Researcher: The target is a PH domain-containing protein from a bilaterian animal, and the binder is a nanobody.

Target sequence: MHACRQPMEGQLSKYTNVMKGWQYRWFVLNPELGRLEYFEKEEHKKLQKPSRGNVMLAGAVICPSDEDSQTFIVNAVNGEVYRLKALDARERQHWVNRLRATAEYHGDFMVSLIGWLVFKLCG

Starting nanobody: QVQLVESGGGLVQAGASLRLSCAASGSISSYPKSAMGWYRQAPGKQRELVAAIILSDDDTNYADSVKGRFTISRDRAKNMVYLQMNSLKPEDTAVYYCNFYYVVRGVLRKSWGQGTQVTVSS

Predicted starting complex, target first:
């Protein structure tokens, strides 16, 4: 059993667009499926309503942003980009670590030139 | 905005050497977290990144298929990046593309050149 099999969920802010800006969303990491999904509110998840959106993490690049200590970016293989903001630096690191572990587990886990490049540019 | 122009491709015999050049122009210095690399694409195949250099510290790395034969380097003053290709094999035949990678607020982006053809005959 991999330690990364524990589900993780919590509130993060997600940048939506210039008009609406940052919005709180309830995020759910499903490590078994390699999926990050989100709901408008936690209660929508508890009621088993369809998620508002999701991305597959296989091959995804999770990159902390230098703009502050809270923001990080999920760069999905399909081109979708989630800009996310945690409560503080510790929570960001926790999400980044868990998302990276999930992405590596489900991706073609190549110690590849692309992986090296991403590490050098994203830290 | 960064523009990339490749040169140095051609037709050579197996075992020969070629040196590819990539001239970069524009706002290179605007991106402190950046790199340049060389991709190649053979007919009917997907693009393969073969070499990359990190512009902040000149650290380099290579695909296994070219390690020991290809060397990436740069001339900082001229904004040039080179790919020295030695011991060329027919399977190195491809269009070679220079590319520029950069990260802005965690978002990874790429720019591409037009490509230069390398053909290695047996």
């Amino acid at each position: 059993m991999h330690a990364c099999r524990q589900p993780m969920e919590g509130q993060l802010s997600k940048y939506t667009n210039v008009m609406k800006g940052w919005q709180y969303r309830w995020f759910v990491l499903n490590p078994e499926l390699g999926r990050l999904e989100y709901f408008e509110k936690e209660e929508h998840k508890k009621l088993q309503k369809p998620s508002r959106g999701n991305v597959m993490l296989a091959g995804a690049v999770i990159c902390p942003s230098d703009e502050d200590s809270q923001t990080f970016i999920v760069n999905a293989v399909n081109g979708e980009v989630y800009r996310l903001k945690a409560l503080d630096a510790r929570e960001r690191q926790h999400w980044v670590n868990r998302l990276r572990a999930t992405a590596e587990y489900h991706g073609d886990f190549m110690v590849s030139l692309i992986g090296w490049l991403v590490f050098k540019l994203c830290g | 905005q960064v523009q990339l122009v490749e040169s140095g491709g051609g037709l050579v015999q197996a075992g020969a050497s070629l040196r590819l050049s990539c001239a970069a122009s524009g706002s290179i210095s605007s991106y402190p977290k950046s790199a340049m690399g060389w991709y190649r694409q053979a007919p009917g195949k997907q693009r393969e990144l073969v070499a990359a250099i990190i512009l902040s510290d000149d650290d380099t790395n290579y695909a296994d298929s070219v390690k020991g034969r290809f060397t990436i380097s740069r001339d900082r003053a001229k904004n040039m990046v080179y790919l020295q290709m030695n011991s060329l094999k027919p399977e190195d035949t491809a269009v070679y593309y220079c590319n520029f990678y950069y990260v802005v607020r965690g978002v990874l982006r790429k720019s591409w050149g037009q490509g230069t053809q390398v053909t290695v005959s047996s």

Where is the site?

Modeller: It spans the target's helix from Leu113 to Cys122, strand residues including Val61, Ile73 and Asn75, and the loop from Ser65 to Glu67. Numbering is sequential along each chain. All structures and outcomes here are predictions, which real binding may not follow.

Researcher: The binder's CDR3 residue Arg105 contacts the target's Glu67 and hydrogen-bonds to Ser65 through the backbone, while Val107 rests on the target's Ile73. Do R105Y and V107T give better affinity than the parent sequence, our best design so far?

Modeller: No, about equal predicted affinity, so the parent stays. Both new residues only graze the target, and the binder's Lys33 loses its salt bridge to the target's Asp66. The contacts don't explain why this costs so little.

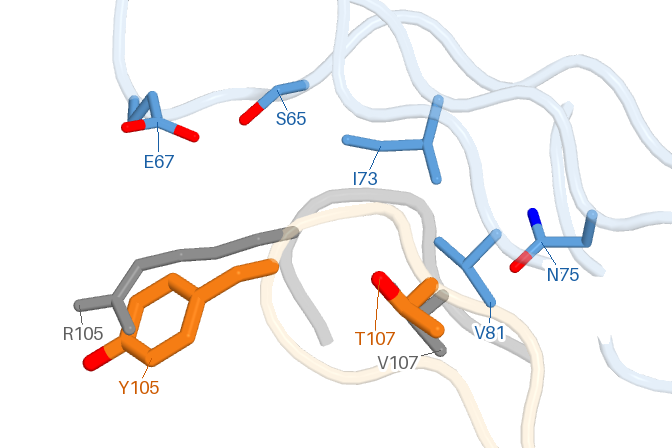
R105Y and V107T near the target's Ser65, Glu67 and Ile73, with old side chains gray, new ones orange and target residues blue. Only one of the repeated predictions is pictured each time, with dashes for its possible hydrogen bonds; the text counts only contacts that most of the models share.

Researcher: Ile54 in CDR2 lies against the target's Trp116 and Lys120, and Gly106 in CDR3 makes a backbone hydrogen bond to its Asn75. Hypothetically, would I54W with G106F make binding worse or better?

Modeller: Worse, as predicted, with no reliable placement of the binder. Added bulk may crowd the interface, but either substitution could be responsible.

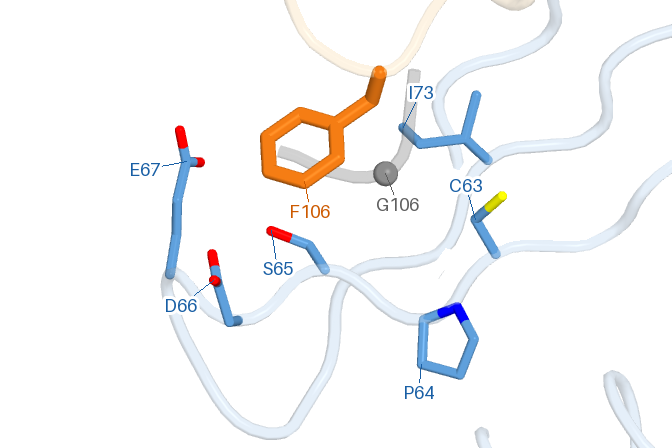
G106F beside the target's Cys63 to Glu67 and Ile73.

Researcher: Tyr101 in CDR3 contacts the target's Leu117. Is binding enhanced by Y101F with G106Y, which also replaces the glycine bonded to the target's Asn75?

Modeller: No, essentially unaltered in the prediction, so neither is kept. Phe101 still meets Leu117, suggesting that contact needs no hydroxyl. Tyr106 finds no stable partner, and the binder's Lys33, Arg105 and Val107 lose contacts, which leaves the tie unexplained.

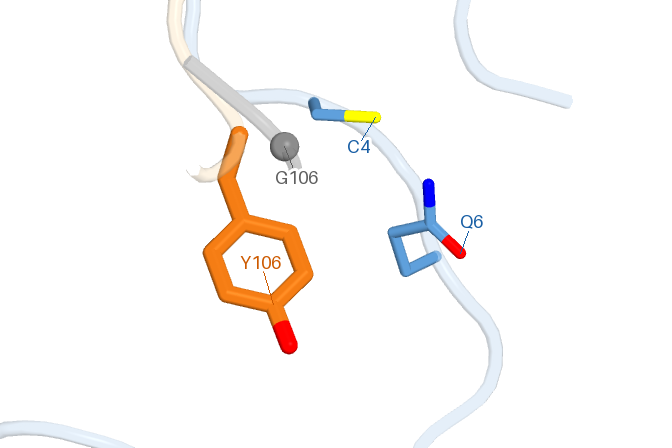
G106Y, with the old binder overlaid on the new pose, and the target's Cys4 and Gln6.

Researcher: Asn61 in CDR2 sits against the target's Leu113 and Trp116. Does N61V give better affinity?

Modeller: Yes, better predicted affinity, and this becomes the parent sequence. Valine touches the same two residues. It may suit their nonpolar surface, though the contacts alone don't explain the gain.

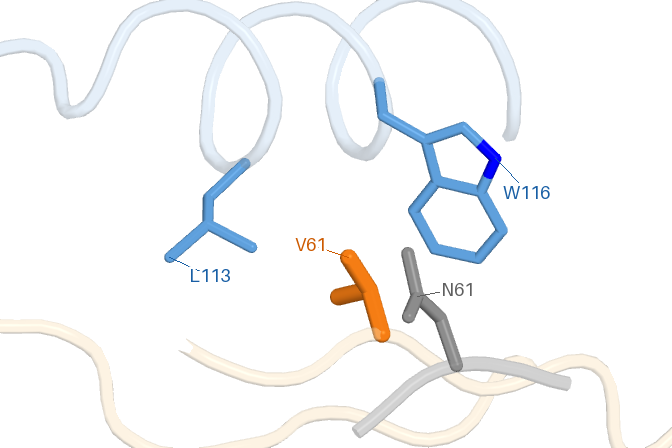
N61V against the target's Leu113 and Trp116.

Researcher: That valine's neighbour, Thr60, only brushes the target's Trp116. Would T60L with V61F make binding worse or better?

Modeller: Far worse, by the prediction, and no dependable pose emerges. Phenylalanine may be too large beside the helix, although the leucine could also be at fault.

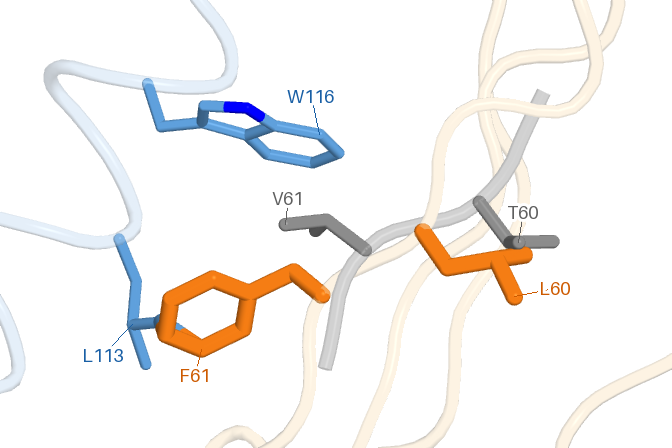
V61F and T60L near the target's Leu113 and Trp116.

Researcher: Asp59 in CDR2 contacts the target's Trp116 and forms a salt bridge with its Lys120, while Gly106 bonds to its Asn75. Is binding enhanced by D59N with G106S?

Modeller: No, predicted binding is greatly diminished, and the pose is uncertain. Asparagine lacks the charge that pairs with Lys120, a plausible cause, but the serine's effect can't be separated.

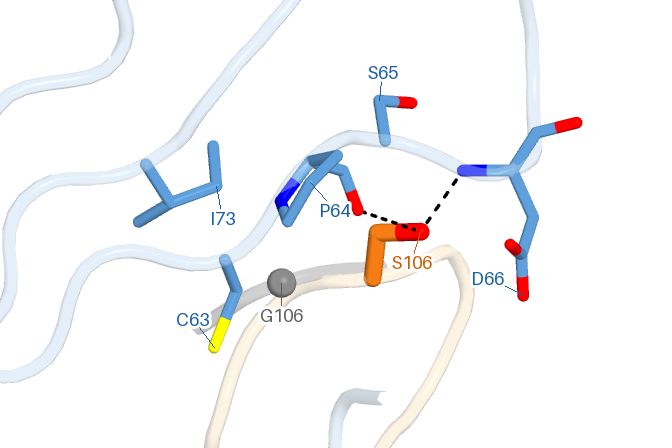
G106S beside the target's Cys63 to Asp66 and Ile73.

Researcher: Asp57 in CDR2 also pairs with the target's Lys120. Leu108 in CDR3 contacts the target's Val61 and Asn75, with a backbone hydrogen bond to the latter. Do D57Y and L108Y give better affinity?

Modeller: No, far poorer predicted affinity, without a trustworthy pose. Either large ring might be hard to accommodate.

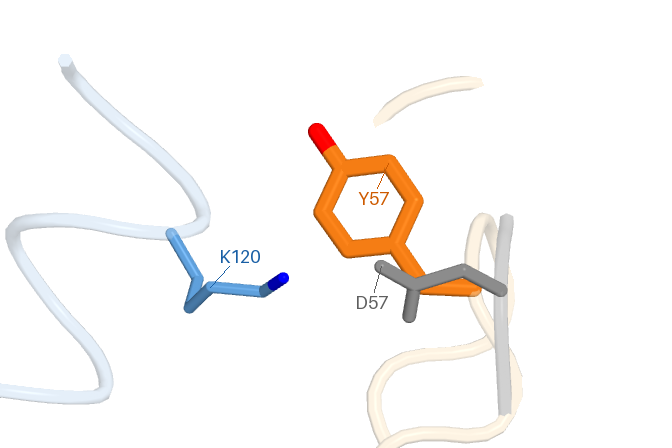
D57Y overlaid on the earlier design's pose, with the target's Lys120.

Researcher: Take the binder's Asp59, paired with the target's Lys120, and Leu108, against its Val61 and Asn75. Would D59E with L108T make binding worse or better?

Modeller: Far better in the prediction, and both enter the parent sequence. Glu59 retains the salt bridge and the Trp116 contact. Thr108 keeps leucine's contacts and adds a hydrogen bond to Asn75. The target's Leu121 also gains the binder's Ile54 as a partner and loses Ala35. The extra bond probably helps, though the credit belongs to the pair.

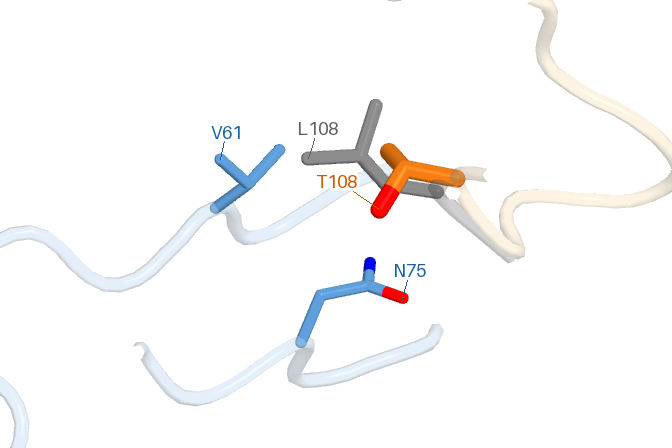
L108T beside the target's Val61 and Asn75.

Researcher: Thr108 now bonds twice to the target's Asn75, and Asp57 still pairs with its Lys120. Is binding enhanced by D57P with T108S?

Modeller: No, it is predicted to be sharply diminished, with no clear binding pose. Proline may distort CDR2, or serine may miss threonine's methyl group despite keeping a hydroxyl.

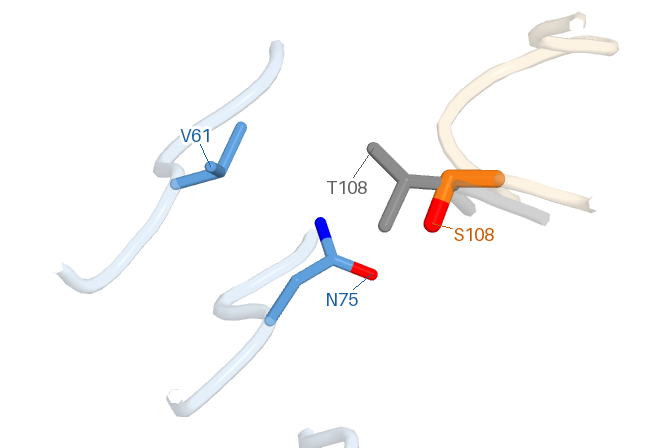
T108S overlaid on the earlier design's pose, with the target's Val61 and Asn75.

Researcher: Glu59 pairs with the target's Lys120, and Arg105 meets its Ser65 and Glu67. Do E59R and R105F give better affinity?

Modeller: No, far poorer predicted affinity, and the binder isn't reliably placed. Arg59 would likely repel Lys120, though Phe105 may contribute too.

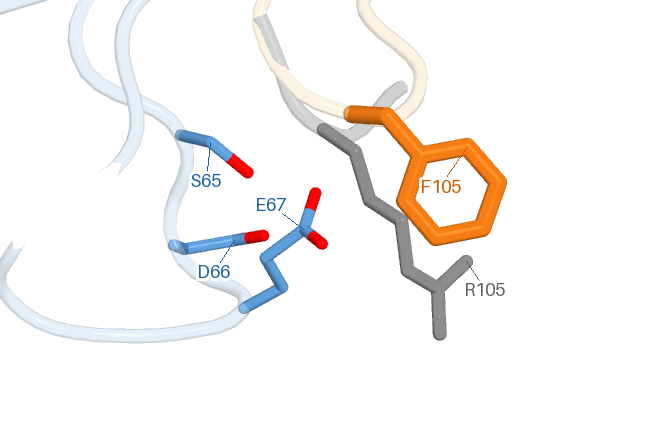
R105F overlaid on the earlier design's pose, with the target's Ser65, Asp66 and Glu67.

Researcher: Ser34 in CDR1 grazes the target's Leu121, and Thr108 holds its Val61 and Asn75. Would S34G with T108L make binding worse or better?

Modeller: Far worse, as modelled. Gly34 still grazes Leu121, while Leu108 keeps the packing and backbone bond but drops the extra bond to Asn75. The binder's Ala35 and Glu48 gain contacts, and Tyr101 leaves Leu121. This again suggests threonine's hydroxyl matters, although glycine could also loosen CDR1.

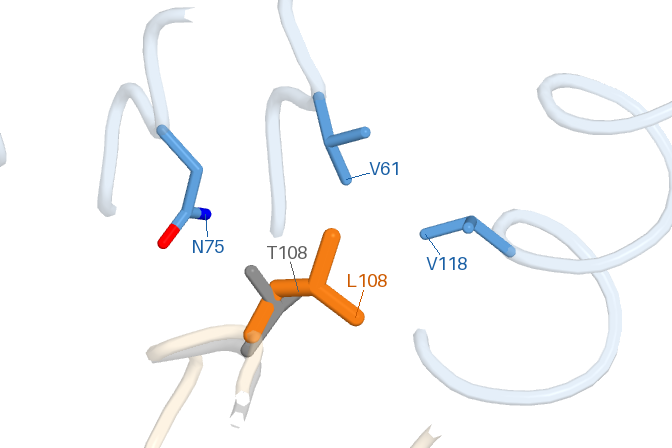
T108L with the target's Val61, Asn75 and Val118.

Researcher: Thr60 skims the target's Trp116, and Arg105 meets its Ser65 and Glu67. Is binding enhanced by T60M with R105I?

Modeller: No, diminished in the prediction. Met60 makes no lasting contact, and Ile105 keeps the backbone bond to Ser65 but loses Glu67. The target's Lys120 also parts from the binder's Ile54 and Asp57, so the cost may arise in either loop.

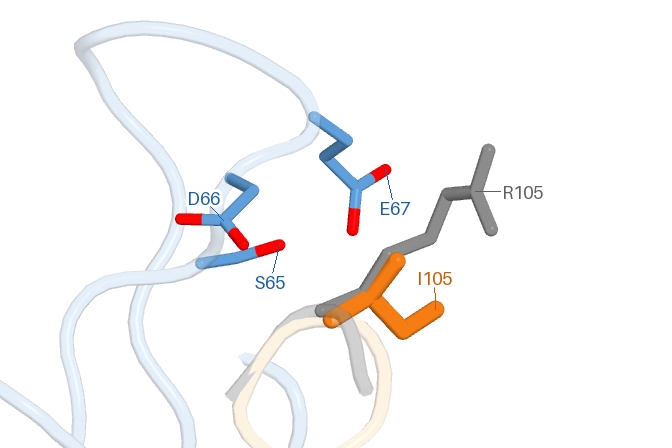
R105I beside the target's Ser65, Asp66 and Glu67.

Researcher: Lys33 in CDR1 forms a salt bridge with the target's Asp66. Does K33H give better affinity?

Modeller: No, poorer predicted affinity. Histidine, shorter and mostly uncharged, only brushes Asp66 and Leu121. The missing bridge is the likely reason, although earlier variants lose it without an overall penalty.

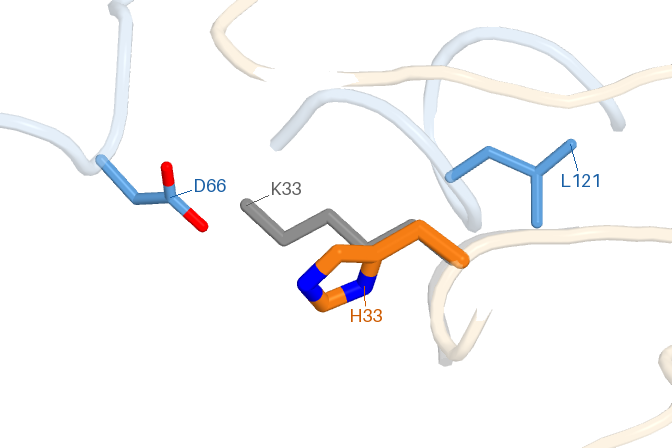
K33H near the target's Asp66 and Leu121.

Researcher: Ala52 in CDR2 lightly touches the target's Leu117, and Val107 now rests on its Ile73 and Val81. Would A52E with V107R make binding worse or better?

Modeller: Far worse, the prediction says, with no convincing pose. Both put a long, charged side chain by a nonpolar surface, so either could be responsible.

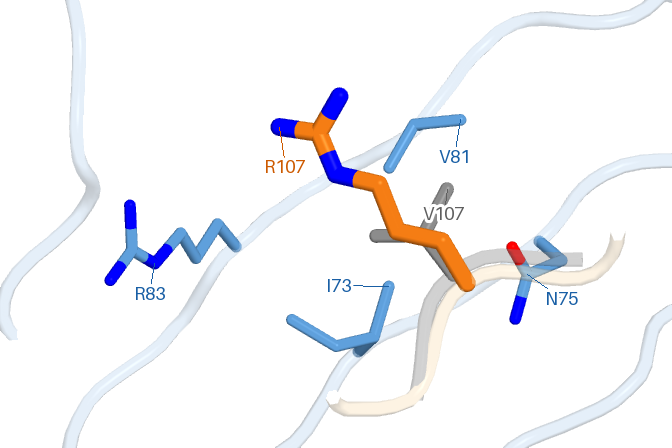
V107R with the target's Ile73, Asn75, Val81 and Arg83.

Researcher: The binder's Val61 lies against the target's Leu113 and Trp116, while Tyr102 in CDR3 has no consistent contact. Is binding enhanced by V61N with Y102R?

Modeller: Yes, enhanced in the prediction, and both are kept. Asn61 touches the same residues, Arg102 has no stable partner, and Asp57 loses its bridge to the target's Lys120. The contacts don't explain the gain. Since valine wins on its own earlier, Arg102 may help indirectly, but it is never tested alone.

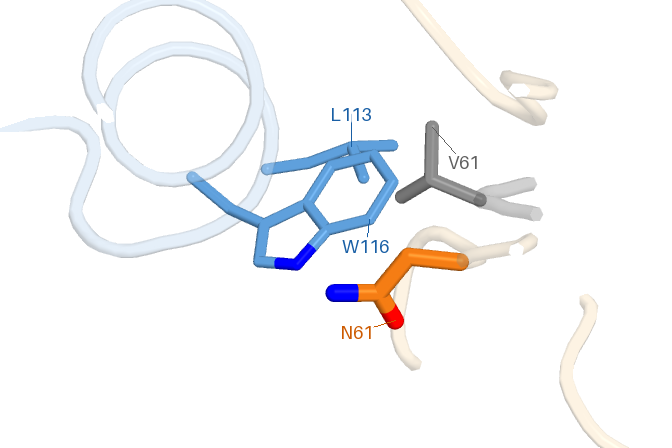
V61N against the target's Leu113 and Trp116.

Researcher: Which design is best overall?

Modeller: That one, carrying D59E, Y102R and L108T. It is predicted to bind far better than the start, with a confidently modelled interface.

Final sequence: QVQLVESGGGLVQAGASLRLSCAASGSISSYPKSAMGWYRQAPGKQRELVAAIILSDDETNYADSVKGRFTISRDRAKNMVYLQMNSLKPEDTAVYYCNFYRVVRGVTRKSWGQGTQVTVSS

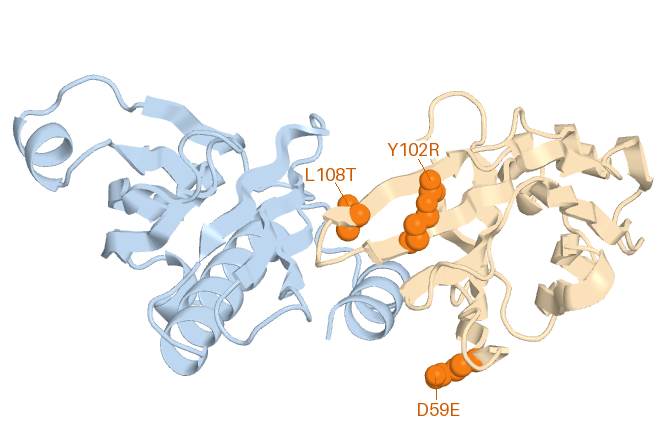
The final complex, with the target pale blue, the binder pale orange and side chains that differ from the start as orange spheres.

Researcher: What does this target want from a binder?

Modeller: The predictions favor nonpolar cover for its helix. The binder's Leu49 meets Leu113 and Ile114, Ile54 meets Trp116, and Tyr101 and Val103 cover Leu117, Leu121 and Cys122 between them. Binder position 61 accepts compact valine or asparagine.

They also favor an acid at binder position 59 for the target's Lys120, and lysine at 33 for its Asp66, while the bridge from Asp57 appears dispensable. In CDR3, the best design uses backbone bonds from Arg105 and Gly106, nonpolar Val107 against the target's Ile73 and Val81, and Thr108 to both contact and hydrogen-bond with its Asn75.

On evidence from paired substitutions, they disfavor removing or reversing the binder's charge at 59, large rings at 54, 57 or 61, charges at 52 or 107, and replacing Thr108.